Researcher: The target is a STAS/SEC14 domain-containing protein from a Poribacteria bacterium.

Target sequence: MAQNNVQYQNYDWAQEHMDEAEVCLLATIQVNSQLPEKEQHRYQELWHKCEYGTLTEIELAEYQTLVNKLDTRNLKRLEAIIALAELRGKTIDEIIAEVGVKEKISVT

Starting nanobody, numbered sequentially along the chain: QVQLQESGGGLVQAGGSLRVSCAASGRTVDIYIMAWFRQAPGKEREFLAAMNESGQALYGDSVRGRFTISRDYAKNSVDLQLDGLRPEDTAVYYCAAFGVLYGTGPGTFPTYWGQGTQVTVSS

Here is the predicted structure of the unmutated complex.
């Protein structure tokens, strides 16, 4: 709805601003949950080769570069999760559950 | 499974220092971030510090400049050096570990918690 006076706009601005912060944190979590599409695909290929022990030396160096990029993103993701927990007044575990995907995670 | 065991808590006088340690065991190849939180009586659990595999660190605002996180890769442990301690730092200090799942979306982040170690700062 369009805002047509200062008091009404200030109220809606405050609420809209809070919604925008939450949206930005959720986007930050999503962006830092994987590499950009082409790199993510390549990472998955190399990860599979690593599991089966078939990486070449060149592929190992490439894999290590991608792993380091993910490592940095993991910390940024955690930072955003912490900030979102503070914004929503919830625990880290609650936020992780709320932003997680439906697919179950196997823990061995 | 991942098991986390904290140690190094105790009683210390205000202005003093203490070092708490967290050892990880079990399936630790899935762990990418180790972290410290604390919980004082009647308060919510508070983030203190985290460190990823490459040694990058993240600190909570309340402890930046006083606490230092470090990692011992040989022992697969993470330490938190607590300097300039005050009575309000009295809390149970918890180790946490966060994994990276070969995953499909945001928020896929397995978590493990230790049982905690008590730090008490006397005036």
């Amino acid at each position: 709805m369009a805002q047509n006076n200062v008091q009404y706009q200030n109220y809606d601005w405050a609420q809209e601003h809070m919604d925008e912060a939450e949206v930005c944190l959720l986007a930050t979590i999503q962006v830092n949950s994987q590499l950009p599409e082409k790199e993510q695909h390549r990472y998955q290929e190399l990860w599979h080769k690593c599991e089966y022990g078939t990486l070449t030396e060149i592929e190992l160096a490439e894999y290590q570069t991608l792993v380091n990029k993910l490592d940095t993103r993991n910390l940024k993701r955690l930072e955003a999760i912490i900030a979102l927990a503070e914004l929503r007044g919830k625990t880290i575990d609650e936020i992780i559950a709320e932003v997680g995907v439906k697919e179950k995670i196997s823990v061995t | 499974q991942v098991q986390l065991q904290e140690s190094g808590g105790g009683l210390v006088q205000a202005g003093g220092s203490l070092r708490v340690s967290c050892a990880a065991s079990g399936r630790t190849v899935d762990i990418y971030i180790m972290a410290w939180f604390r919980q004082a009586p009647g308060k919510e659990r508070e983030f203190l510090a985290a460190m990823n595999e490459s040694g990058q660190a993240l600190y909570g605002d309340s402890v930046r400049g006083r606490f230092t996180i470090s990692r011992d890769y040989a022992k697969n442990s993470v330490d938190l050096q607590l300097d300039g301690l005050r009575p309000e730092d009295t809390a149970v200090y918890y180790c946490a570990a966060f994994g990276v799942l070969y995953g499909t979306g945001p928020g896929t982040f397995p978590t493990y918690w230790g049982q905690g170690t008590q730090v008490t700062v006397s005036s």

Modeller: Every structure here is predicted, and each verdict on binding is computed from those structures rather than measured.

Researcher: The first mutant carries Arg27Tyr in the binder's CDR1 and Pro106Leu in CDR3. Arg27 has no steady target contact, while Pro106 rests against target Ile29, Gln30 and Ser33. Is binding preserved, improved or reduced?

Modeller: Predicted to be preserved, so the starting design remains the reference, the design each mutant is built on and compared with. Leu106 only grazes target Ser33, Gln34 and Glu103, suggesting the proline's packing is dispensable.

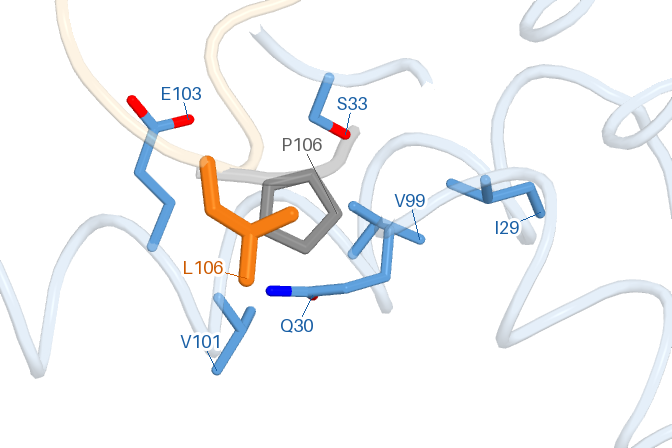
Pro106Leu near target Ile29, Gln30 and Ser33, with the old side chain gray, the new one orange and target residues blue. Only one of the repeated predictions is pictured each time, with dashes for its possible hydrogen bonds; some don't hold up in repeat predictions, and the text doesn't count them.

Researcher: Next come Tyr102Lys and Tyr112Ile in CDR3. Tyr102 lies against target Tyr43, Gln44 and Trp47; Tyr112 has no lasting contact. Should I worry about binding?

Modeller: No, the prediction leaves it about the same. Lys102 keeps only the contact with target Trp47 as the pose shifts, so an aromatic ring seems unnecessary here.

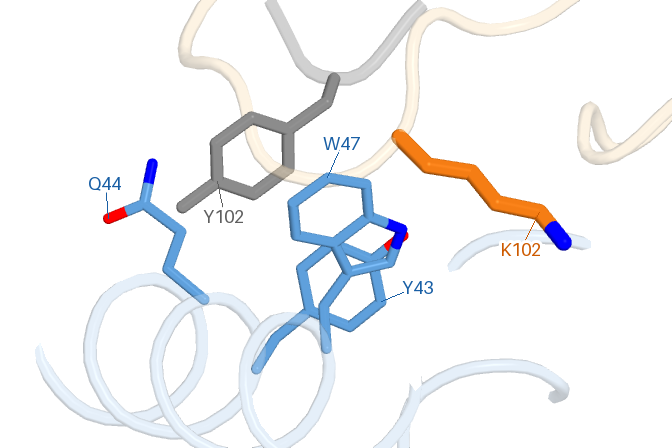
Tyr102Lys beside target Tyr43, Gln44 and Trp47.

Researcher: CDR2's Ser54 hydrogen-bonds to target Asp71 through backbone and side chain, and CDR3's Thr108 meets target Ile105. True or false: Ser54Asn with Thr108Val outperforms the reference.

Modeller: False, they are predicted to tie. The pose shifts and Val108 has no steady contact, but Asn54 keeps both bonds, probably because its amide can donate as the hydroxyl does.

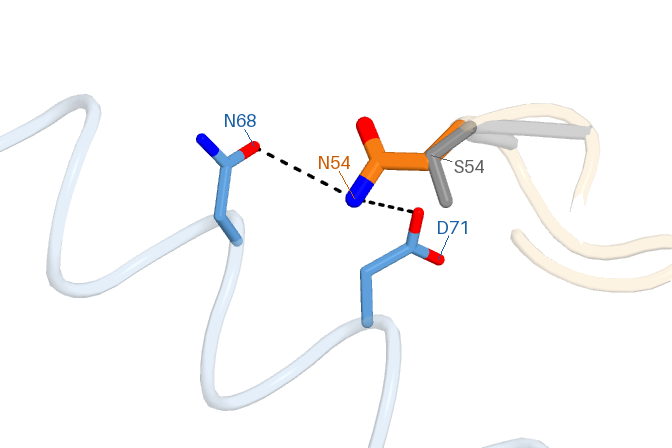
Ser54Asn with target Asn68 and Asp71.

Researcher: Gly103Phe and Pro110Val replace CDR3 residues without steady target contacts. Is that a neutral change?

Modeller: No, it is predicted to be beneficial, and both substitutions enter the reference. Phe103 only brushes target Gln44, and Val110 stays out of contact. In the shifted pose, binder Phe98 gains target Ile96, while Tyr102 and Pro106 lose packing. The loop may settle more favorably, but neither substitution can take sole credit.

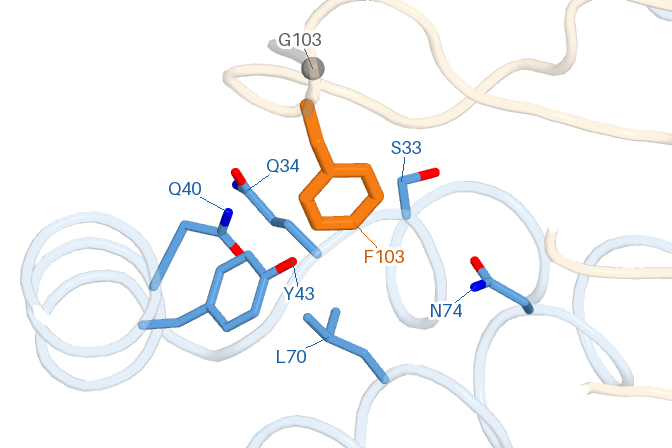
Gly103Phe amid target Gln40, Tyr43, Leu70 and Asn74.

Researcher: In CDR1, Tyr32 skims target Asp71 and Asn74, and Ile33 nestles against target Asn74, Leu75 and Leu78. Do Tyr32Gly and Ile33Trp weaken or strengthen the association?

Modeller: They weaken it greatly in the prediction. Trp33 keeps target Asn74 and Leu78, but both it and binder Asn52 lose target Leu75. The indole may fit this helix poorly, or glycine may loosen the loop.

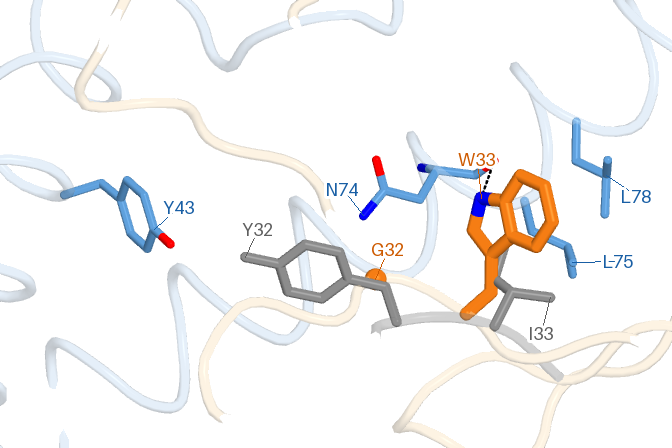
Ile33Trp and Tyr32Gly near target Asn74, Leu75 and Leu78.

Researcher: CDR3's Thr104 and Gly105 both graze target Glu103, and Thr104 also brushes target Gln44. Do Thr104Ile and Gly105Ile improve recognition?

Modeller: No, predicted recognition is unaffected. Binder Ile104 finds no steady partner, and binder Ile105 merely skims target Gly100, Lys104 and Ile105. The added hydrophobic surface probably goes largely unburied.

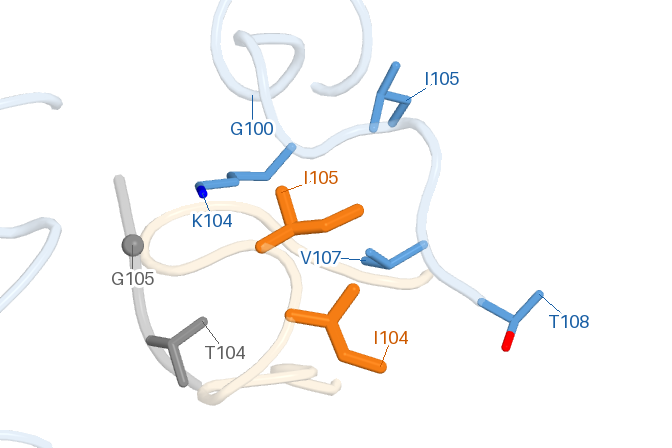
Gly105Ile and Thr104Ile near target Gly100, Lys104 and Ile105, with the old binder laid onto the new pose.

Researcher: Ser54Asp and Phe103Asp replace the serine bonded to target Asp71 and the ring brushing target Gln44. Is binding preserved, improved or reduced?

Modeller: Preserved, by prediction. Asp54 keeps only its backbone bond, as expected for one carboxylate facing another, and Asp103 still brushes target Gln44. New contacts, including a backbone hydrogen bond from binder Gly107 to target Arg77, may compensate.

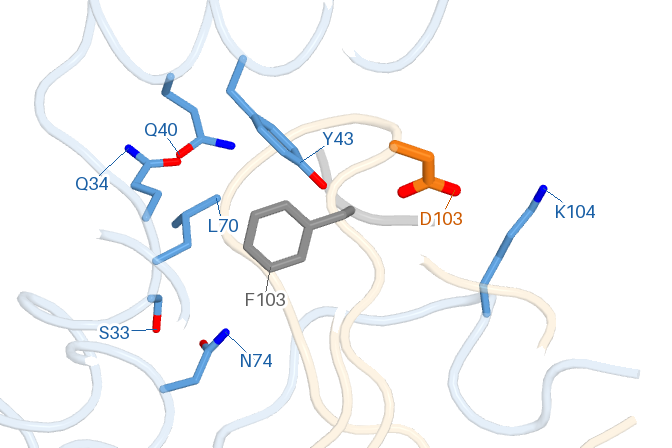
Phe103Asp amid target Gln40, Tyr43, Asn74 and Lys104.

Researcher: Binder Tyr102 now lacks steady contact, and Thr108 lightly touches target Arg77, Ile96, Val101 and Glu103. Should I worry that Tyr102Gly with Thr108Val might wreck binding?

Modeller: No, modelled binding holds. Gly102 has no steady partner either, Val108 settles against target Gly100 and Glu103, and binder Gly107 bonds to target Arg77. Added contacts evidently need not bring a gain.

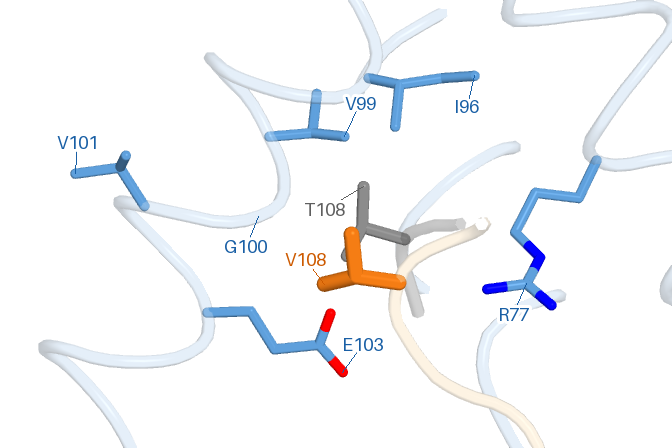
Thr108Val beside target Arg77, Gly100 and Glu103.

Researcher: CDR2's Gln56 hydrogen-bonds to target Thr72. True or false: Gln56Asn, with Thr108Val at that same lightly engaged threonine, beats the reference.

Modeller: False, the prediction is a tie. Asn56 loses the bond and just grazes target Leu75, Val108 grazes target Arg77, and binder Gly107 again bonds to that arginine. The shorter amide probably cannot reach, at little apparent cost.

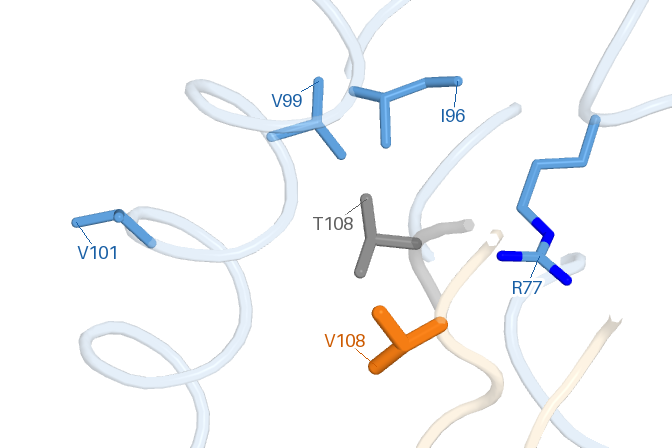
Thr108Val near target Arg77, Ile96 and Val101.

Researcher: CDR3's Phe109 sits among target Asn74, Arg77, Leu78, Ile81 and Ile96, whereas Tyr102 has no steady partner. Is Tyr102Val with Phe109Ser neutral?

Modeller: No, it is predicted to be detrimental. The pose shifts, Val102 remains unengaged, and Ser109 barely reaches target Arg77 and Ile96. Since position 102 tolerates even glycine, losing the ring from this largely hydrophobic patch is the likelier cause.

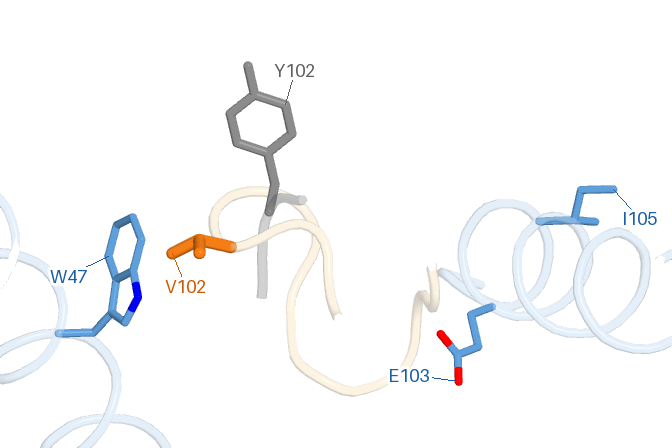
Tyr102Val with target Trp47, Glu103 and Ile105.

Researcher: CDR2's Ala50 just reaches target Leu75 and Leu78, and CDR3's Gly107 skims target Ser33 and Arg77. Do Ala50Trp and Gly107Gln weaken or strengthen the association?

Modeller: They are predicted to weaken it severely. The binder cannot be placed reliably, so there are no contacts to interpret. One possibility is that tryptophan lacks room where alanine already meets the helix.

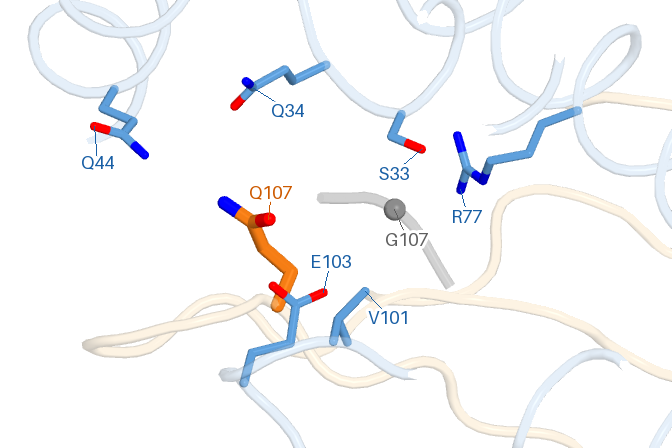
Gly107Gln near target Ser33, Gln34 and Arg77, with the mutant laid onto the earlier design's pose.

Researcher: Gly107Val and Phe109Trp replace that glycine and the ring lodged among target Asn74, Arg77, Leu78, Ile81 and Ile96. Does recognition improve?

Modeller: No, predicted recognition worsens. Trp109 keeps those partners except Asn74, and Val107 brushes target Ser33, Gln34 and Arg77. Such small contact changes explain little; the larger ring or the branched valine may strain the loop.

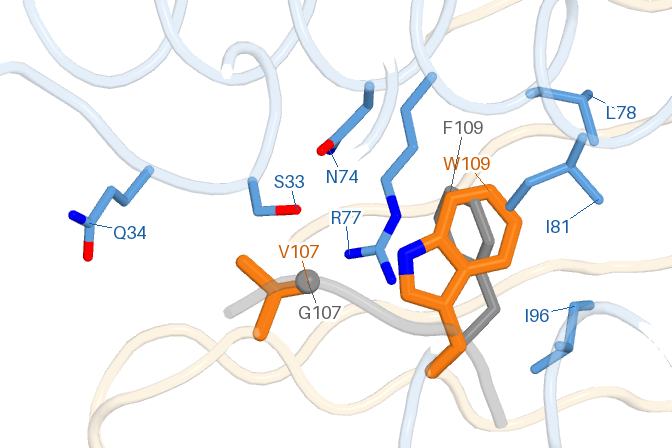
Phe109Trp and Gly107Val among target Ser33, Arg77, Leu78, Ile81 and Ile96.

Researcher: Binder Ile33 contacts target Asn74, Leu75 and Leu78, and Gly105 grazes target Glu103. Is binding preserved, improved or reduced after Ile33Pro and Gly105Leu?

Modeller: Predicted to be reduced. Pro33 loses target Leu75, and Leu105 only skims target Ile105. Despite some new contacts in the shifted pose, binder Phe109 loses target Asn74 and Leu78, and binder Thr111 its bond to target Asp93. Both mutants at position 33 give up Leu75, hinting that isoleucine's shape matters, though neither isolates it.

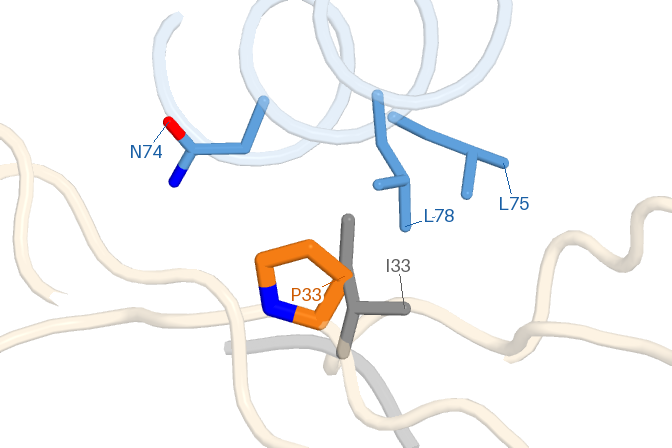
Ile33Pro against target Asn74, Leu75 and Leu78.

Researcher: CDR2's Leu58 leans on target Leu75 and Glu79, while Thr108 has only its light contacts around target Arg77. Should Leu58Asn with Thr108Asn worry me?

Modeller: No, predicted binding is about unchanged. Asn58 retains target Leu75, Asn108 brushes target Arg77 and Gly100, and binder Tyr102 regains target Trp47. Packing against target Glu79 appears expendable.

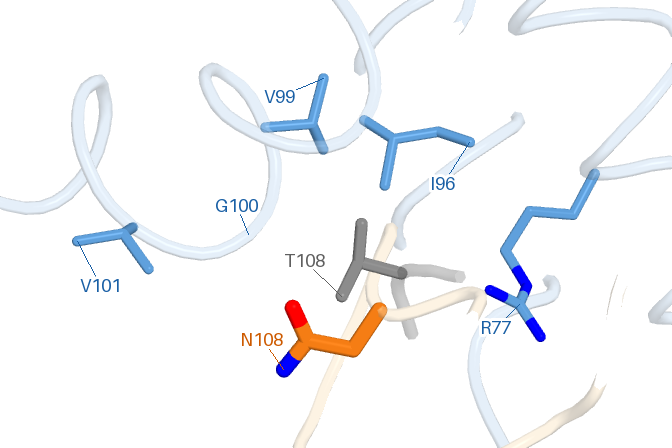
Thr108Asn near target Arg77, Ile96 and Gly100.

Researcher: Gly107Gln and Thr108Ile replace the glycine skimming target Ser33 and Arg77 and that loosely held threonine. True or false: this mutant outperforms the reference.

Modeller: False, they tie in the prediction. Gln107 bonds backbone to backbone with target Ser33 and meets target Leu70; Ile108 grazes target Glu103. Glutamine is tolerated here, which points to Ala50Trp as the likely cause of the earlier severe loss.

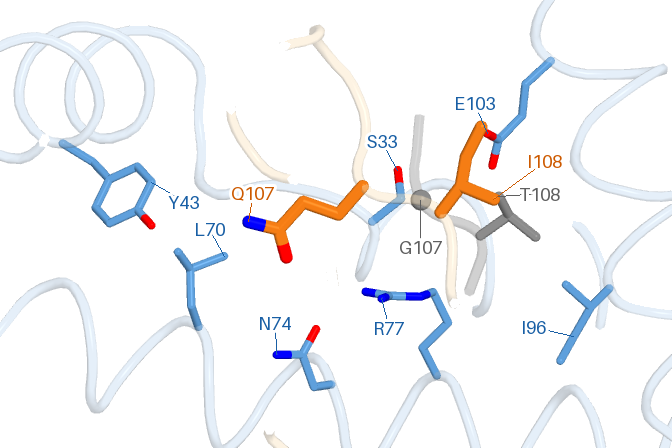
Gly107Gln and Thr108Ile with target Ser33, Leu70, Arg77 and Glu103.

Researcher: Binder Tyr102 has no steady contact, and Pro106 now only brushes target Ser33 and Glu103. Is Tyr102Arg with Pro106Gly neutral?

Modeller: No, it is predicted to be beneficial, and both join the reference. Arg102's backbone hydrogen-bonds to target Tyr43, and Gly106 skims target Ser33, Asn74 and Arg77. The pose shifts: CDR2 loses some contacts, but its Ser54 gains a bond to target Asn68 and its Gln56 packs against target Thr72. Glycine's flexibility may let CDR3 reseat, though the two substitutions are not separated.

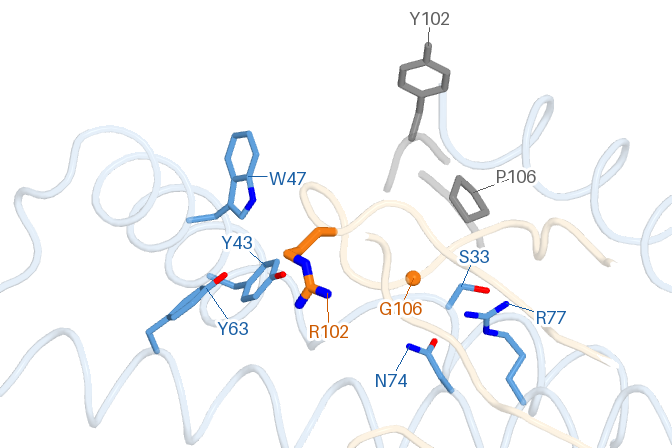
Tyr102Arg and Pro106Gly near target Ser33, Tyr43, Trp47 and Arg77, with the old binder laid onto the new pose.

Researcher: Binder Gly107 now makes backbone hydrogen bonds to target Ser33 and Arg77, and Thr108 bonds to target Glu103 through backbone and side chain. Do Gly107Asn and Thr108Ile weaken or strengthen the association?

Modeller: They weaken it, by prediction. Asn107 keeps only the bond to target Arg77, and Ile108, lacking a hydroxyl, trades both its bonds for packing against target Gly100. These positions are probably less forgiving now that they form hydrogen bonds.

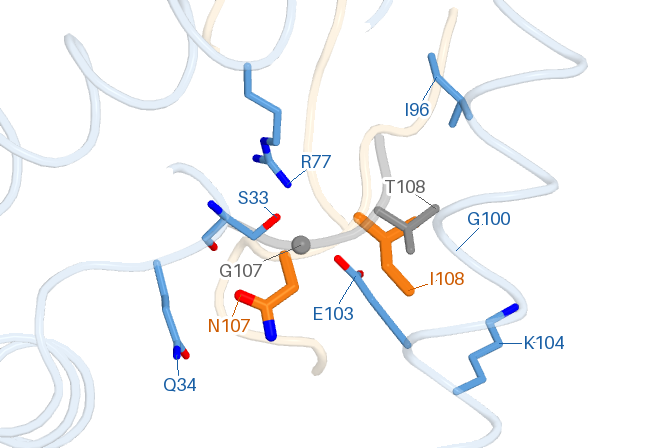
Thr108Ile and Gly107Asn beside target Ser33, Arg77, Gly100 and Glu103.

Researcher: Which design is best overall?

Modeller: The one carrying Tyr102Arg, Gly103Phe, Pro106Gly and Pro110Val. Its interface is confidently modelled, and its predicted binding is far better than the starting design's.

Its sequence: QVQLQESGGGLVQAGGSLRVSCAASGRTVDIYIMAWFRQAPGKEREFLAAMNESGQALYGDSVRGRFTISRDYAKNSVDLQLDGLRPEDTAVYYCAAFGVLRFTGGGTFVTYWGQGTQVTVSS

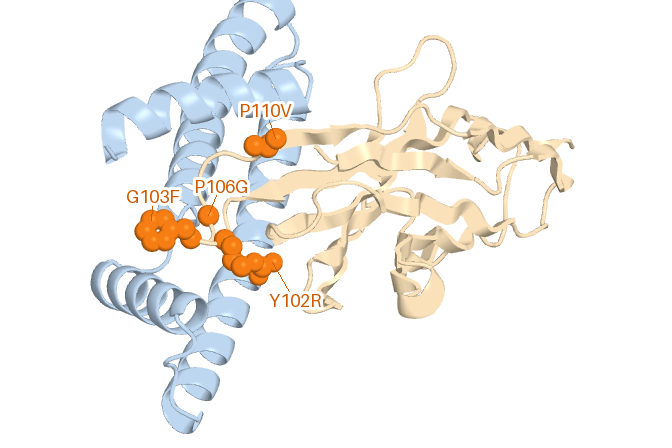
The final complex, with the target pale blue, the binder pale orange and side chains that differ from the start as orange spheres.

Researcher: What does this target want from a binder?

Modeller: The predictions favor a hydrophobic core against the target's helices. Binder Ile33, Phe98 and Phe109 cover target Leu75, Leu78, Ile81, Ile92 and Ile96, with a branched aliphatic side chain apparently preferred at 33 and a phenyl ring at 109. Framework Phe37 and Phe47 extend that surface, although they and Phe98 are never varied.

Around the core, they favor hydrogen-bonding side chains: binder Asn52 and Ser54 at target Asp71, binder Thr111 and Trp113 at target Asp93, and, in the final pose, binder Thr108 at target Glu103. A glycine-rich CDR3 stretch offers its backbone to target Ser33, Asn74 and Arg77, while binder Phe103 ends up against target Gln44, Trp47 and His48. Position 102 accepts varied side chains.

Because the substitutions come in pairs, the cautions are inferences. The predictions disfavor tryptophan at binder positions 33 and 50, proline at 33, shrinking or enlarging Phe109, and replacing Gly107 and Thr108 once their hydrogen bonds have formed.